Target, the bacterial ribosomal silencing factor RsfS: MDSKEKALKTAEFLHDKKAQDIKILELKELTIITDYFVICSAESTTQVKALAEYLQETMQQEGYKLYGIEGFSHAHWVLMDYGDVIVHIFLEETRRYYDLERLWLDAPRIQIEKITSDKSRAVYR

Starting antibody Fv: VH: EVQLVESGGGLVQPGGSLRLSCAASGFDIEHYFIHWVRQAPGKGLEWVAYIRLARGTTDYADSVKGRFTISADTSKNTAYLQMNSLRAEDTAVYYCSRYRITEGGTLVGDYWGQGTLVTVSS VL: DIQMTQSPSSLSASVGDRVTITCRASQAIRFLLAWYQQKPGKAPKLLIYAASSLQSGVPSRFSGSGSGTDFTLTISSLQPEDFATYYCQSLAKGLTFGQGTKVEIK

Backbone model:
């Protein structure tokens, strides 16, 4: 199981469900916590919950174990722990307030230039 | 209520072995890091090992590499520290601690057990 | 491995004093730093995580600052229950503790 492939797949599922401003941060050389953060935004708590539910369903279908979910009921910041990938689904205002990306400013961002244009994949830059 | 209870400490001769247990309740060890941290009498804290069950990863301080093994049994919600080839300098109180992932994407030991004393003496 | 150096090793202070403890990392660790309090015979207690975030239930007189290599724990008005030993820990690779700072009654 390639942790980068898992991160890309979570980003594709979130993109398919219309998550905004999806970022993938590579942490594997910076911390012991995880290999990747996948960070995205939603405009409402209803959309945050919908993204989390969709991701949980699609990731379960792909055979990936969810180890923990935090913040689902309030849906301002949902954290989904897939072990070597941690997904952060934010309300946009909450994302700006916590500024998680600035805390990890020097983490490499994954560029997905070579994600094919076939119908099953999204391009990320 | 989150609790961690260490057991298995005692008196052992140099070169001997002990296995420490860290029984967790009020949370699932599979969702956290479990750390062992020791403190020699009158001394400071020294990190010993961690296990991250979600990733199946472990790591050890250089002072114990090759002699200590951390493991866990999720069905018993318990982590273990197998200590082999014990030396006098391994004498310490051994704490287990739950480390959680924080909102900033870092790690903290937010709950600690009471500790179990290991004495390595002839 | 990252070495953590605390300063001072000990200090004497009176109730009401402002106390400052420093921790220096041998290499940059960003904000990956926690502070713990330990009283004799007790397990450590988390005070500050991510260099500056206050753990739930910890009094607001405790604060943390710094990033990179230089970090500070401040107690704005020392209380009788604050006489203890304080440790920093790097949460970067190596997970090392500082050697501790003992805060004693003057």
């Amino acid at each position: 199981m390639d942790s980068k492939e898992k991160a890309l797949k979570t980003a594709e599922f979130l993109h398919d469900k219309k998550a905004q401003d999806i970022k993938i941060l590579e942490l594997k050389e910076l911390t012991i916590i995880t290999d990747y953060f996948v960070i995205c935004s939603a405009e409402s708590t209803t959309q945050v919950k919908a993204l989390a539910e969709y991701l949980q369903e699609t990731m379960q279908q792909e055979g990936y174990k969810l180890y923990g979910i935090e913040g689902f009921s309030h849906a301002h910041w949902v954290l989904m722990d897939y072990g070597d990938v941690i997904v952060h689904i934010f309300l946009e205002e909450t994302r700006r307030y916590y500024d998680l990306e600035r805390l990890w400013l020097d983490a490499p961002r994954i560029q997905i230039e070579k994600i094919t244009s076939d119908k099953s994949r999204a391009v990320y830059r | 209520e989150v609790q961690l209870v260490e057991s298995g400490g005692g008196l052992v001769q140099p070169g001997g072995s002990l296995r420490l247990s860290c029984a967790a309740s009020g949370f699932d060890i599979e969702h956290y890091f479990i750390h062992w941290v020791r403190q020699a009498p009158g001394k400071g804290l020294e990190w010993v090992a961690y296990i991250r069950l979600a990733r199946g990863t472990t790591d050890y301080a250089d002072s114990v590499k090759g002699r200590f093994t951390i493991s866990a049994d999720t069905s018993k919600n318990t982590a273990y520290l197998q200590m082999n080839s014990l030396r006098a300098e391994d004498t310490a109180v051994y704490y287990c601690s739950r480390y959680r992932i924080t909102e900033g994407g870092t790690l903290v030991g937010d709950y600690w057990g009471q500790g179990t004393l290991v004495t390595v003496s002839s | 491995d990252i070495q953590m150096t605390q300063s001072p090793s000990s200090l004497s202070a009176s109730v009401g004093d402002r106390v400052t403890i420093t921790c220096r990392a041998s290499q940059a660790i960003r904000f990956l730093l926690a502070w713990y309090q330990q009283k004799p015979g007790k397990a450590p207690k988390l005070l500050i995580y991510a260099a500056s975030s206050l753990q739930s239930g910890v009094p607001s007189r405790f604060s943390g600052s710094g990033s990179g290599t230089d970090f500070t724990l401040t107690i704005s008005s020392l209380q009788p229950e604050d006489f203890a030993t304080y440790y920093c820990q790097s949460l970067a690779k190596g997970l090392t503790f500082g050697q501790g700072t003992k805060v004693e009654i003057k």

The site combines a target loop around Ile32 and Ile33, strands carrying Tyr67, Glu70, Trp77 and Asp81, and helical residues including Leu103 and Trp104. Antibody residues are marked VH or VL, unmarked residues are the target's, and numbering is sequential along each chain. All structures and binding effects here are model predictions, and experiments might show otherwise. Each variant is compared with the template, the best design so far.

VH Ala54 touches Tyr67 and hydrogen-bonds to it through the backbone, while VH Gly105 grazes Ile33, Phe37, Leu100 and Trp104. What does VH A54L + G105N do?

Prediction: The pair is severely damaging, and no reliable binding pose emerges. Either larger side chain might crowd the interface.

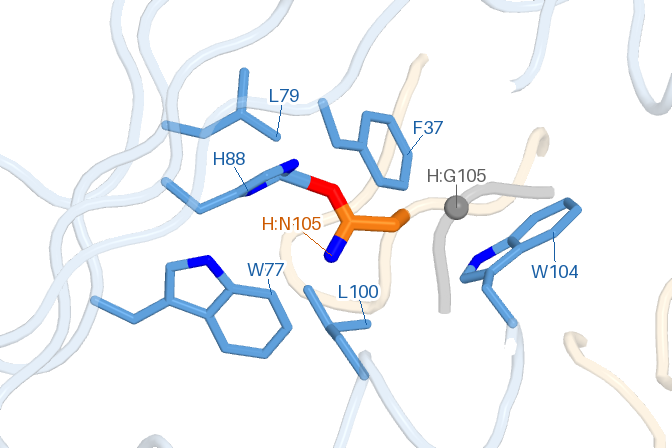
VH G105N near Phe37, Leu100 and Trp104, with the old side chain gray, the new one orange and target residues blue. Throughout, dashed lines are the polar contacts of just the one model drawn; some don't hold up in repeat predictions, and the text doesn't count them.

VH Leu107 lies against Ile32 and Ile33, and VL Leu95 against Ile32. How does VH L107F + VL L95E fare?

Prediction: It is tolerated, without improving on the template. VH Phe107 keeps both contacts, while VL Glu95 only brushes Ile32. Small gains and losses elsewhere may balance out.

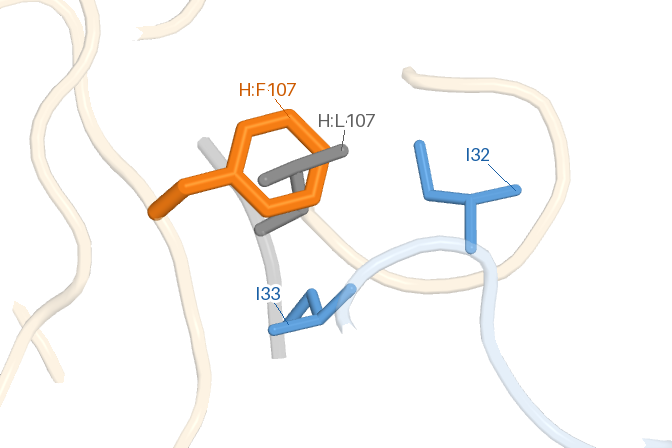
VH L107F beside Ile32 and Ile33.

VL Arg30 touches Leu30 and forms a salt bridge with Asp106. What follows from VL R30Y?

Prediction: The effect is neutral. Tyrosine rests against Asp106 and hydrogen-bonds to it, apparently an adequate replacement for the charge pair.

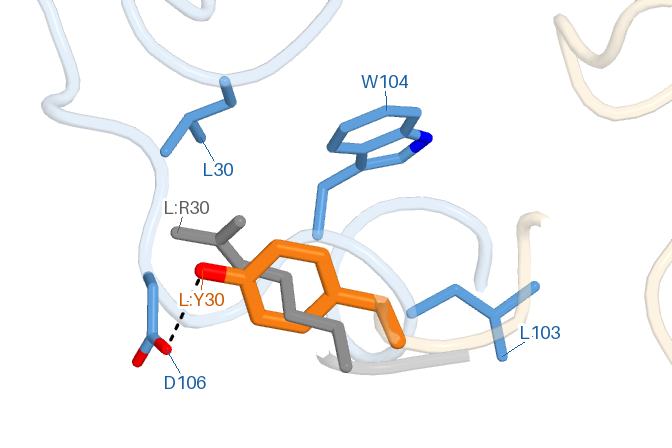
VL R30Y with Leu30 and Asp106.

VH Ile101 sits against Ile33 and Ile86. What is the effect of VH I101F?

Prediction: This substitution is damaging, and the complex cannot be placed with confidence. Both side chains are hydrophobic, so the ring's size or shape is the likely problem.

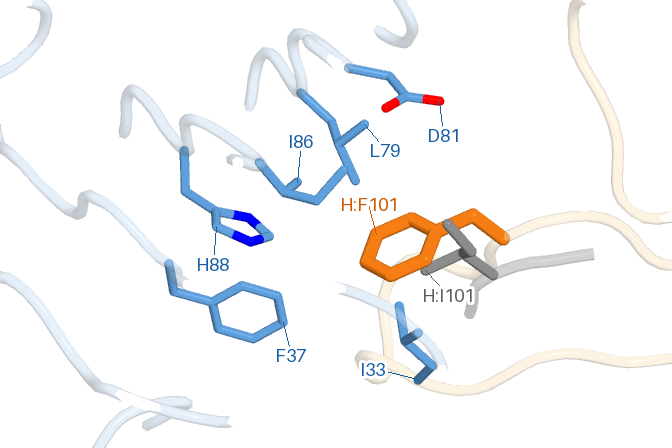
VH I101F among Ile33, Leu79 and Ile86.

VL Arg30 still pairs with Asp106 in the template. How does VL R30Q compare?

Prediction: Glutamine is tolerated too. It hydrogen-bonds to Asp106 without touching Leu30, suggesting that a neutral donor suffices here.

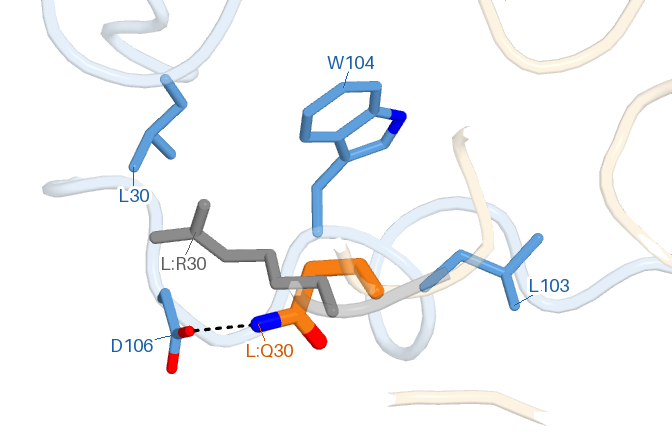
VL R30Q near Leu30 and Asp106.

VH Arg55 forms a salt bridge with Asp35, hydrogen-bonds to the Ile32 backbone and touches Gly83 and Asp84. What happens with VH R55S?

Prediction: The change is damaging. Serine holds no lasting contact with the target, probably because it lacks both the reach and the charge for this acidic patch.

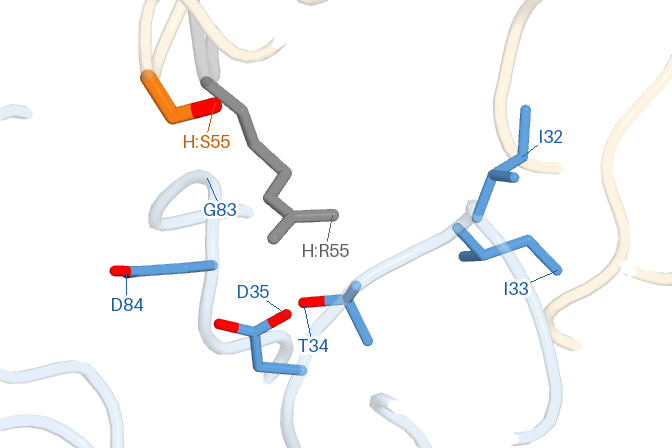
VH R55S with Ile32, Asp35, Gly83 and Asp84.

VH Glu103 rests on Trp77. What does VH E103L bring?

Prediction: It is advantageous, and the variant becomes the template. Leucine keeps Trp77 and adds Glu70 and Leu79. It plausibly covers the nonpolar surface better, while removing a negative charge near Glu70.

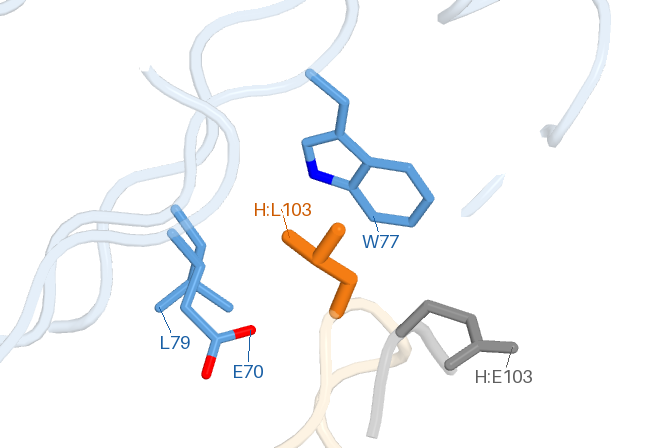
VH E103L with Glu70, Trp77 and Leu79.

VL Phe31 contacts Leu103 and Trp104, while VL Lys93 only skims Glu29. How does VL F31H + K93I perform?

Prediction: The pair proves advantageous, and both substitutions carry forward. VL His31 keeps Leu103 but not Trp104, VL Ile93 settles against Leu30 and Thr31, and VH Ile101 now reaches Leu79. The added nonpolar contact may help, but neither substitution is tested alone.

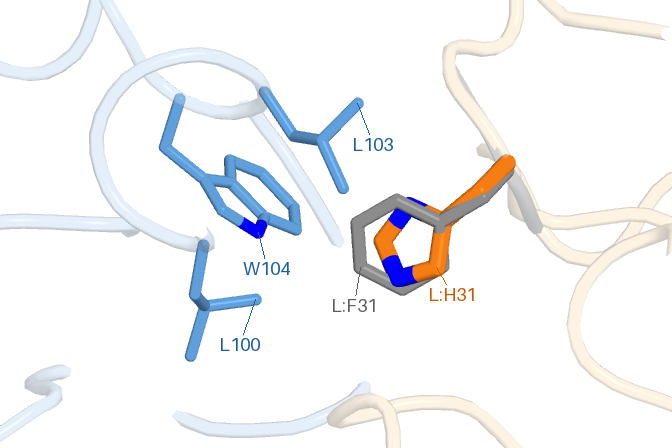
VL F31H near Leu100, Leu103 and Trp104, with the old binder laid onto the new pose.

VH Gly105 now lies in faint contact with Ile33, Phe37, Leu79 and His88. What comes of VH G105K?

Prediction: Heavy damage results. Lysine merely grazes Ile33, and VH Ile101 loses Leu79. A long, charged side chain probably fits poorly in these largely nonpolar surroundings.

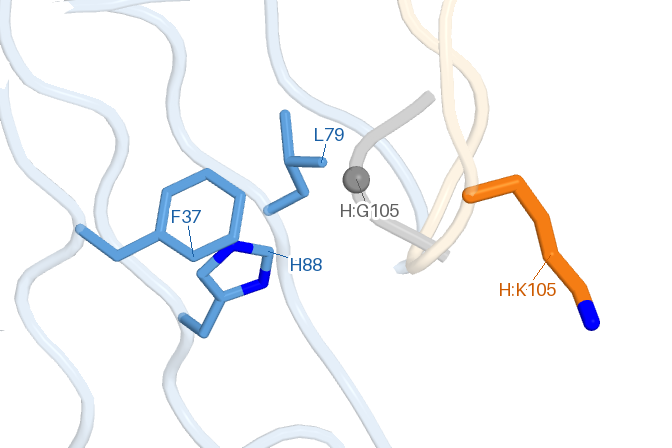
VH G105K with Phe37, Leu79 and His88.

VH Leu103 touches Glu70 and Trp77, with a backbone hydrogen bond to Glu70, and VH Gly104 brushes Trp77 and Leu100. What about VH L103E + G104L?

Prediction: This variant is advantageous and replaces the template. The restored VH Glu103 touches Trp77 and Tyr98. VH Leu104 nestles against Tyr98 and Leu103, with a backbone hydrogen bond to Trp104, and VH His31 shifts from Lys65 and Tyr67 toward Gly68 and Glu70. Since glutamate alone was less favorable than leucine at VH 103, the new leucine at VH 104 likely drives the gain.

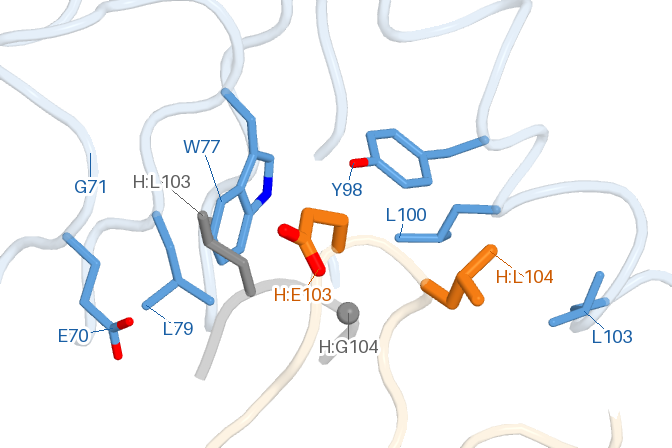
VH L103E + G104L with Glu70, Trp77, Tyr98 and Leu103.

VH Arg55 retains its salt bridge with Asp35, and VL His31 touches Leu103 and hydrogen-bonds to its backbone. What is expected of VH R55E + VL H31L?

Prediction: The combination is damaging. VH Glu55 touches Thr34, Gly83 and Asp84 but brings a like charge close to Asp35. VL Leu31 keeps Leu103 without the hydrogen bond. Repulsion is a plausible cause, though either substitution could contribute.

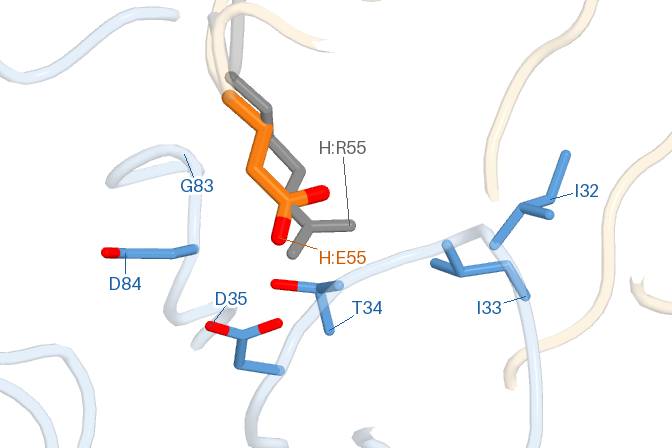
VH R55E with Thr34, Asp35, Gly83 and Asp84.

VH Tyr50 leans on Ile32, while VL Arg30 touches Leu30 and Trp104 and pairs with Asp106. Where does VH Y50H + VL R30H lead?

Prediction: It is damaging. The histidines hardly reach Ile32 and Asp106, respectively, and both VH Leu107 and VL Leu95 lose Ile32. Looser packing around Ile32 may explain the result, as may the weakened contact with Asp106.

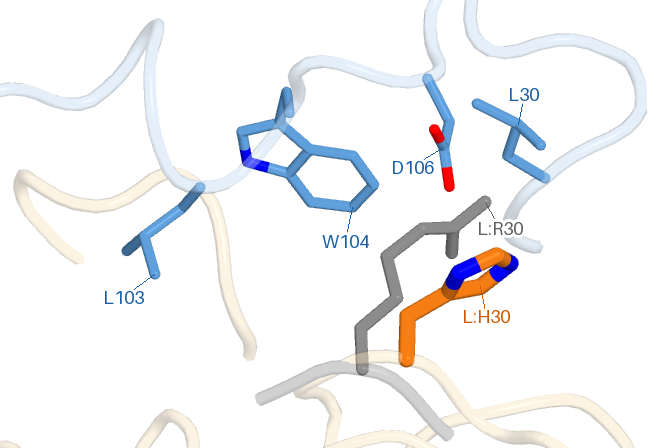
VL R30H with Leu30, Trp104 and Asp106.

VH Glu30 forms a salt bridge with Lys65 and touches Tyr67, and VH Glu103 lies against Trp77 and Tyr98. What does VH E30V + E103D do?

Prediction: The damage is large. VH Val30 keeps Tyr67 but loses the salt bridge, while VH Asp103 keeps both aromatic partners and adds a hydrogen bond to Tyr98. VH Arg55 also loses its bond to Ile32. The missing charge pair may matter, but these modest changes do not clearly explain so large a drop.

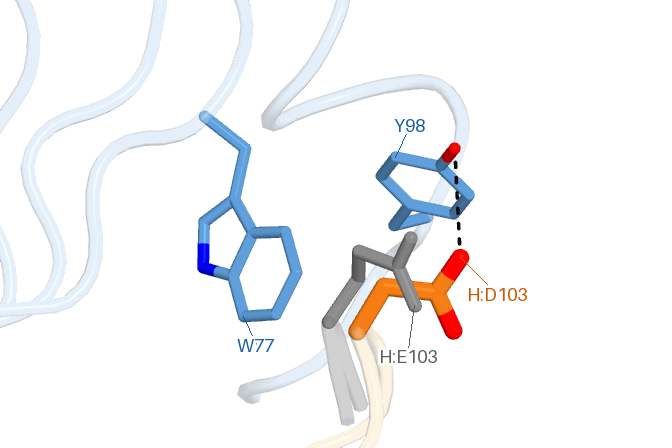
VH E103D between Trp77 and Tyr98.

VH Gly105 lightly touches Ile33, Phe37, His88, Leu100 and Trp104. How does VH G105R fare?

Prediction: It is strongly damaging, even though arginine contacts Phe37, Trp77, Leu79 and His88 and forms a salt bridge with Glu70. Meanwhile, VH His31 loses Gly68 and its hydrogen bond to Glu70. Making room for a side chain here probably disturbs the surrounding fit.

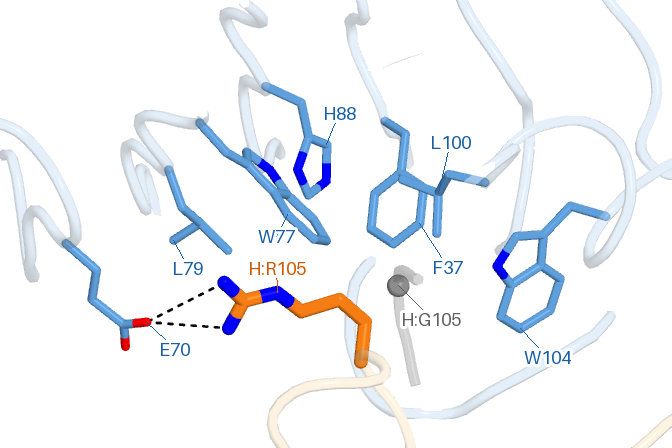
VH G105R among Phe37, Glu70, Trp77, Leu79 and His88.

VH Leu104 contacts Tyr98, Leu103 and Trp104, next to the lightly engaged VH Gly105. What follows from VH L104Y + G105K?

Prediction: This pair is also severely damaging. VH Tyr104 retains only Leu103, and VH Lys105 meets Phe37, Trp77 and Leu79, while VH His31 again loses its bond to Glu70. Lysine was already very harmful alone, so the tyrosine's share is uncertain.

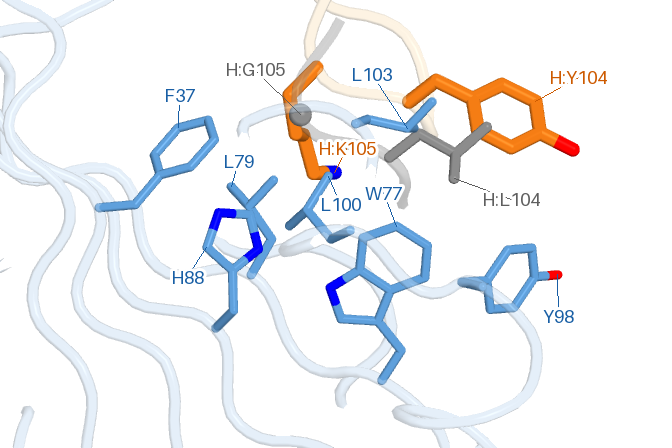
VH L104Y + G105K with Phe37, Trp77, Leu79, Tyr98 and Leu103.

VH His31 touches Gly68 and hydrogen-bonds to Glu70 and Asp81. What is the effect of VH H31D?

Prediction: Aspartate is highly damaging. It only brushes Tyr67, Gly68 and Asp81, and both hydrogen bonds disappear. Placing a carboxylate near two acidic residues likely trades attraction for repulsion.

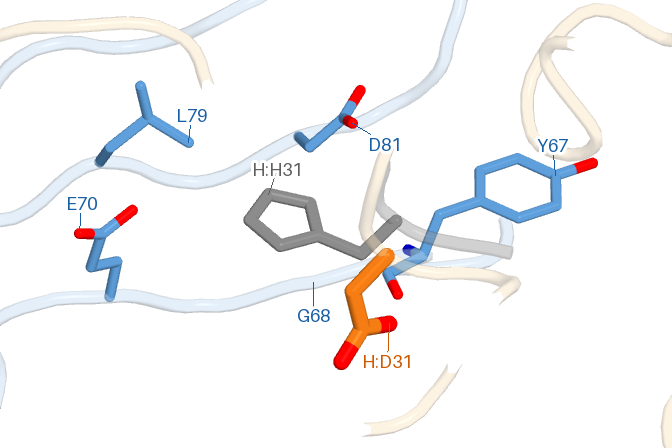
VH H31D with Tyr67, Gly68, Glu70 and Asp81.

The best design overall differs from the start by VH G104L + VL F31H + VL K93I, with VH 103 back at glutamate. It is predicted to bind far better than the starting antibody, and its interface is modelled with confidence.

Final design: VH: EVQLVESGGGLVQPGGSLRLSCAASGFDIEHYFIHWVRQAPGKGLEWVAYIRLARGTTDYADSVKGRFTISADTSKNTAYLQMNSLRAEDTAVYYCSRYRITELGTLVGDYWGQGTLVTVSS VL: DIQMTQSPSSLSASVGDRVTITCRASQAIRHLLAWYQQKPGKAPKLLIYAASSLQSGVPSRFSGSGSGTDFTLTISSLQPEDFATYYCQSLAIGLTFGQGTKVEIK

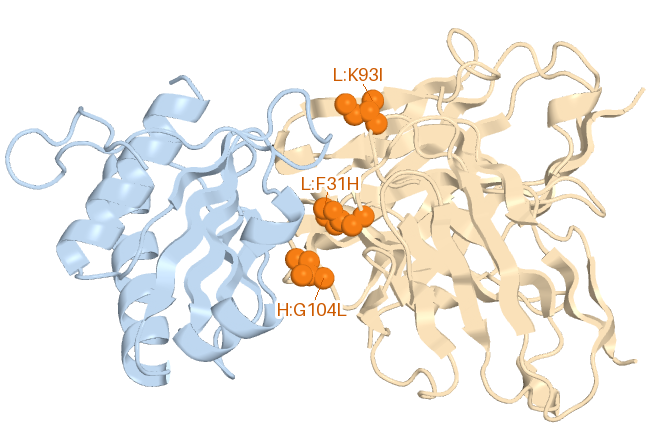
The whole final complex, with the target pale blue, the binder pale orange and side chains that differ from the start as orange spheres.

Against this target, the predictions favor nonpolar contact bordered by well-matched polar groups. VH Phe33, VH Tyr50, VH Leu107 and VL Leu95 surround Ile32, and VH Ile101 fits against Ile33, Leu79 and Ile86. Leucine at VH 104 suits Tyr98 and Leu103. VL His31 at Leu103 and VL Ile93 at Thr31 are supported as a pair.

The target's acidic residues favor donors and positive charges: VH His31 for Glu70 and Asp81, VH Arg52 for Asp81, and VH Arg55 for Asp35. Asp106 accepts arginine, tyrosine or glutamine at VL 30, while the basic Lys65 pairs with VH Glu30.

The predictions argue against an acid at VH 31 or VH 55, a short side chain at VH 55, and phenylalanine at VH 101. They most consistently favor keeping glycine at VH 105, where every variant with a replacement fares far worse, even when it adds contacts.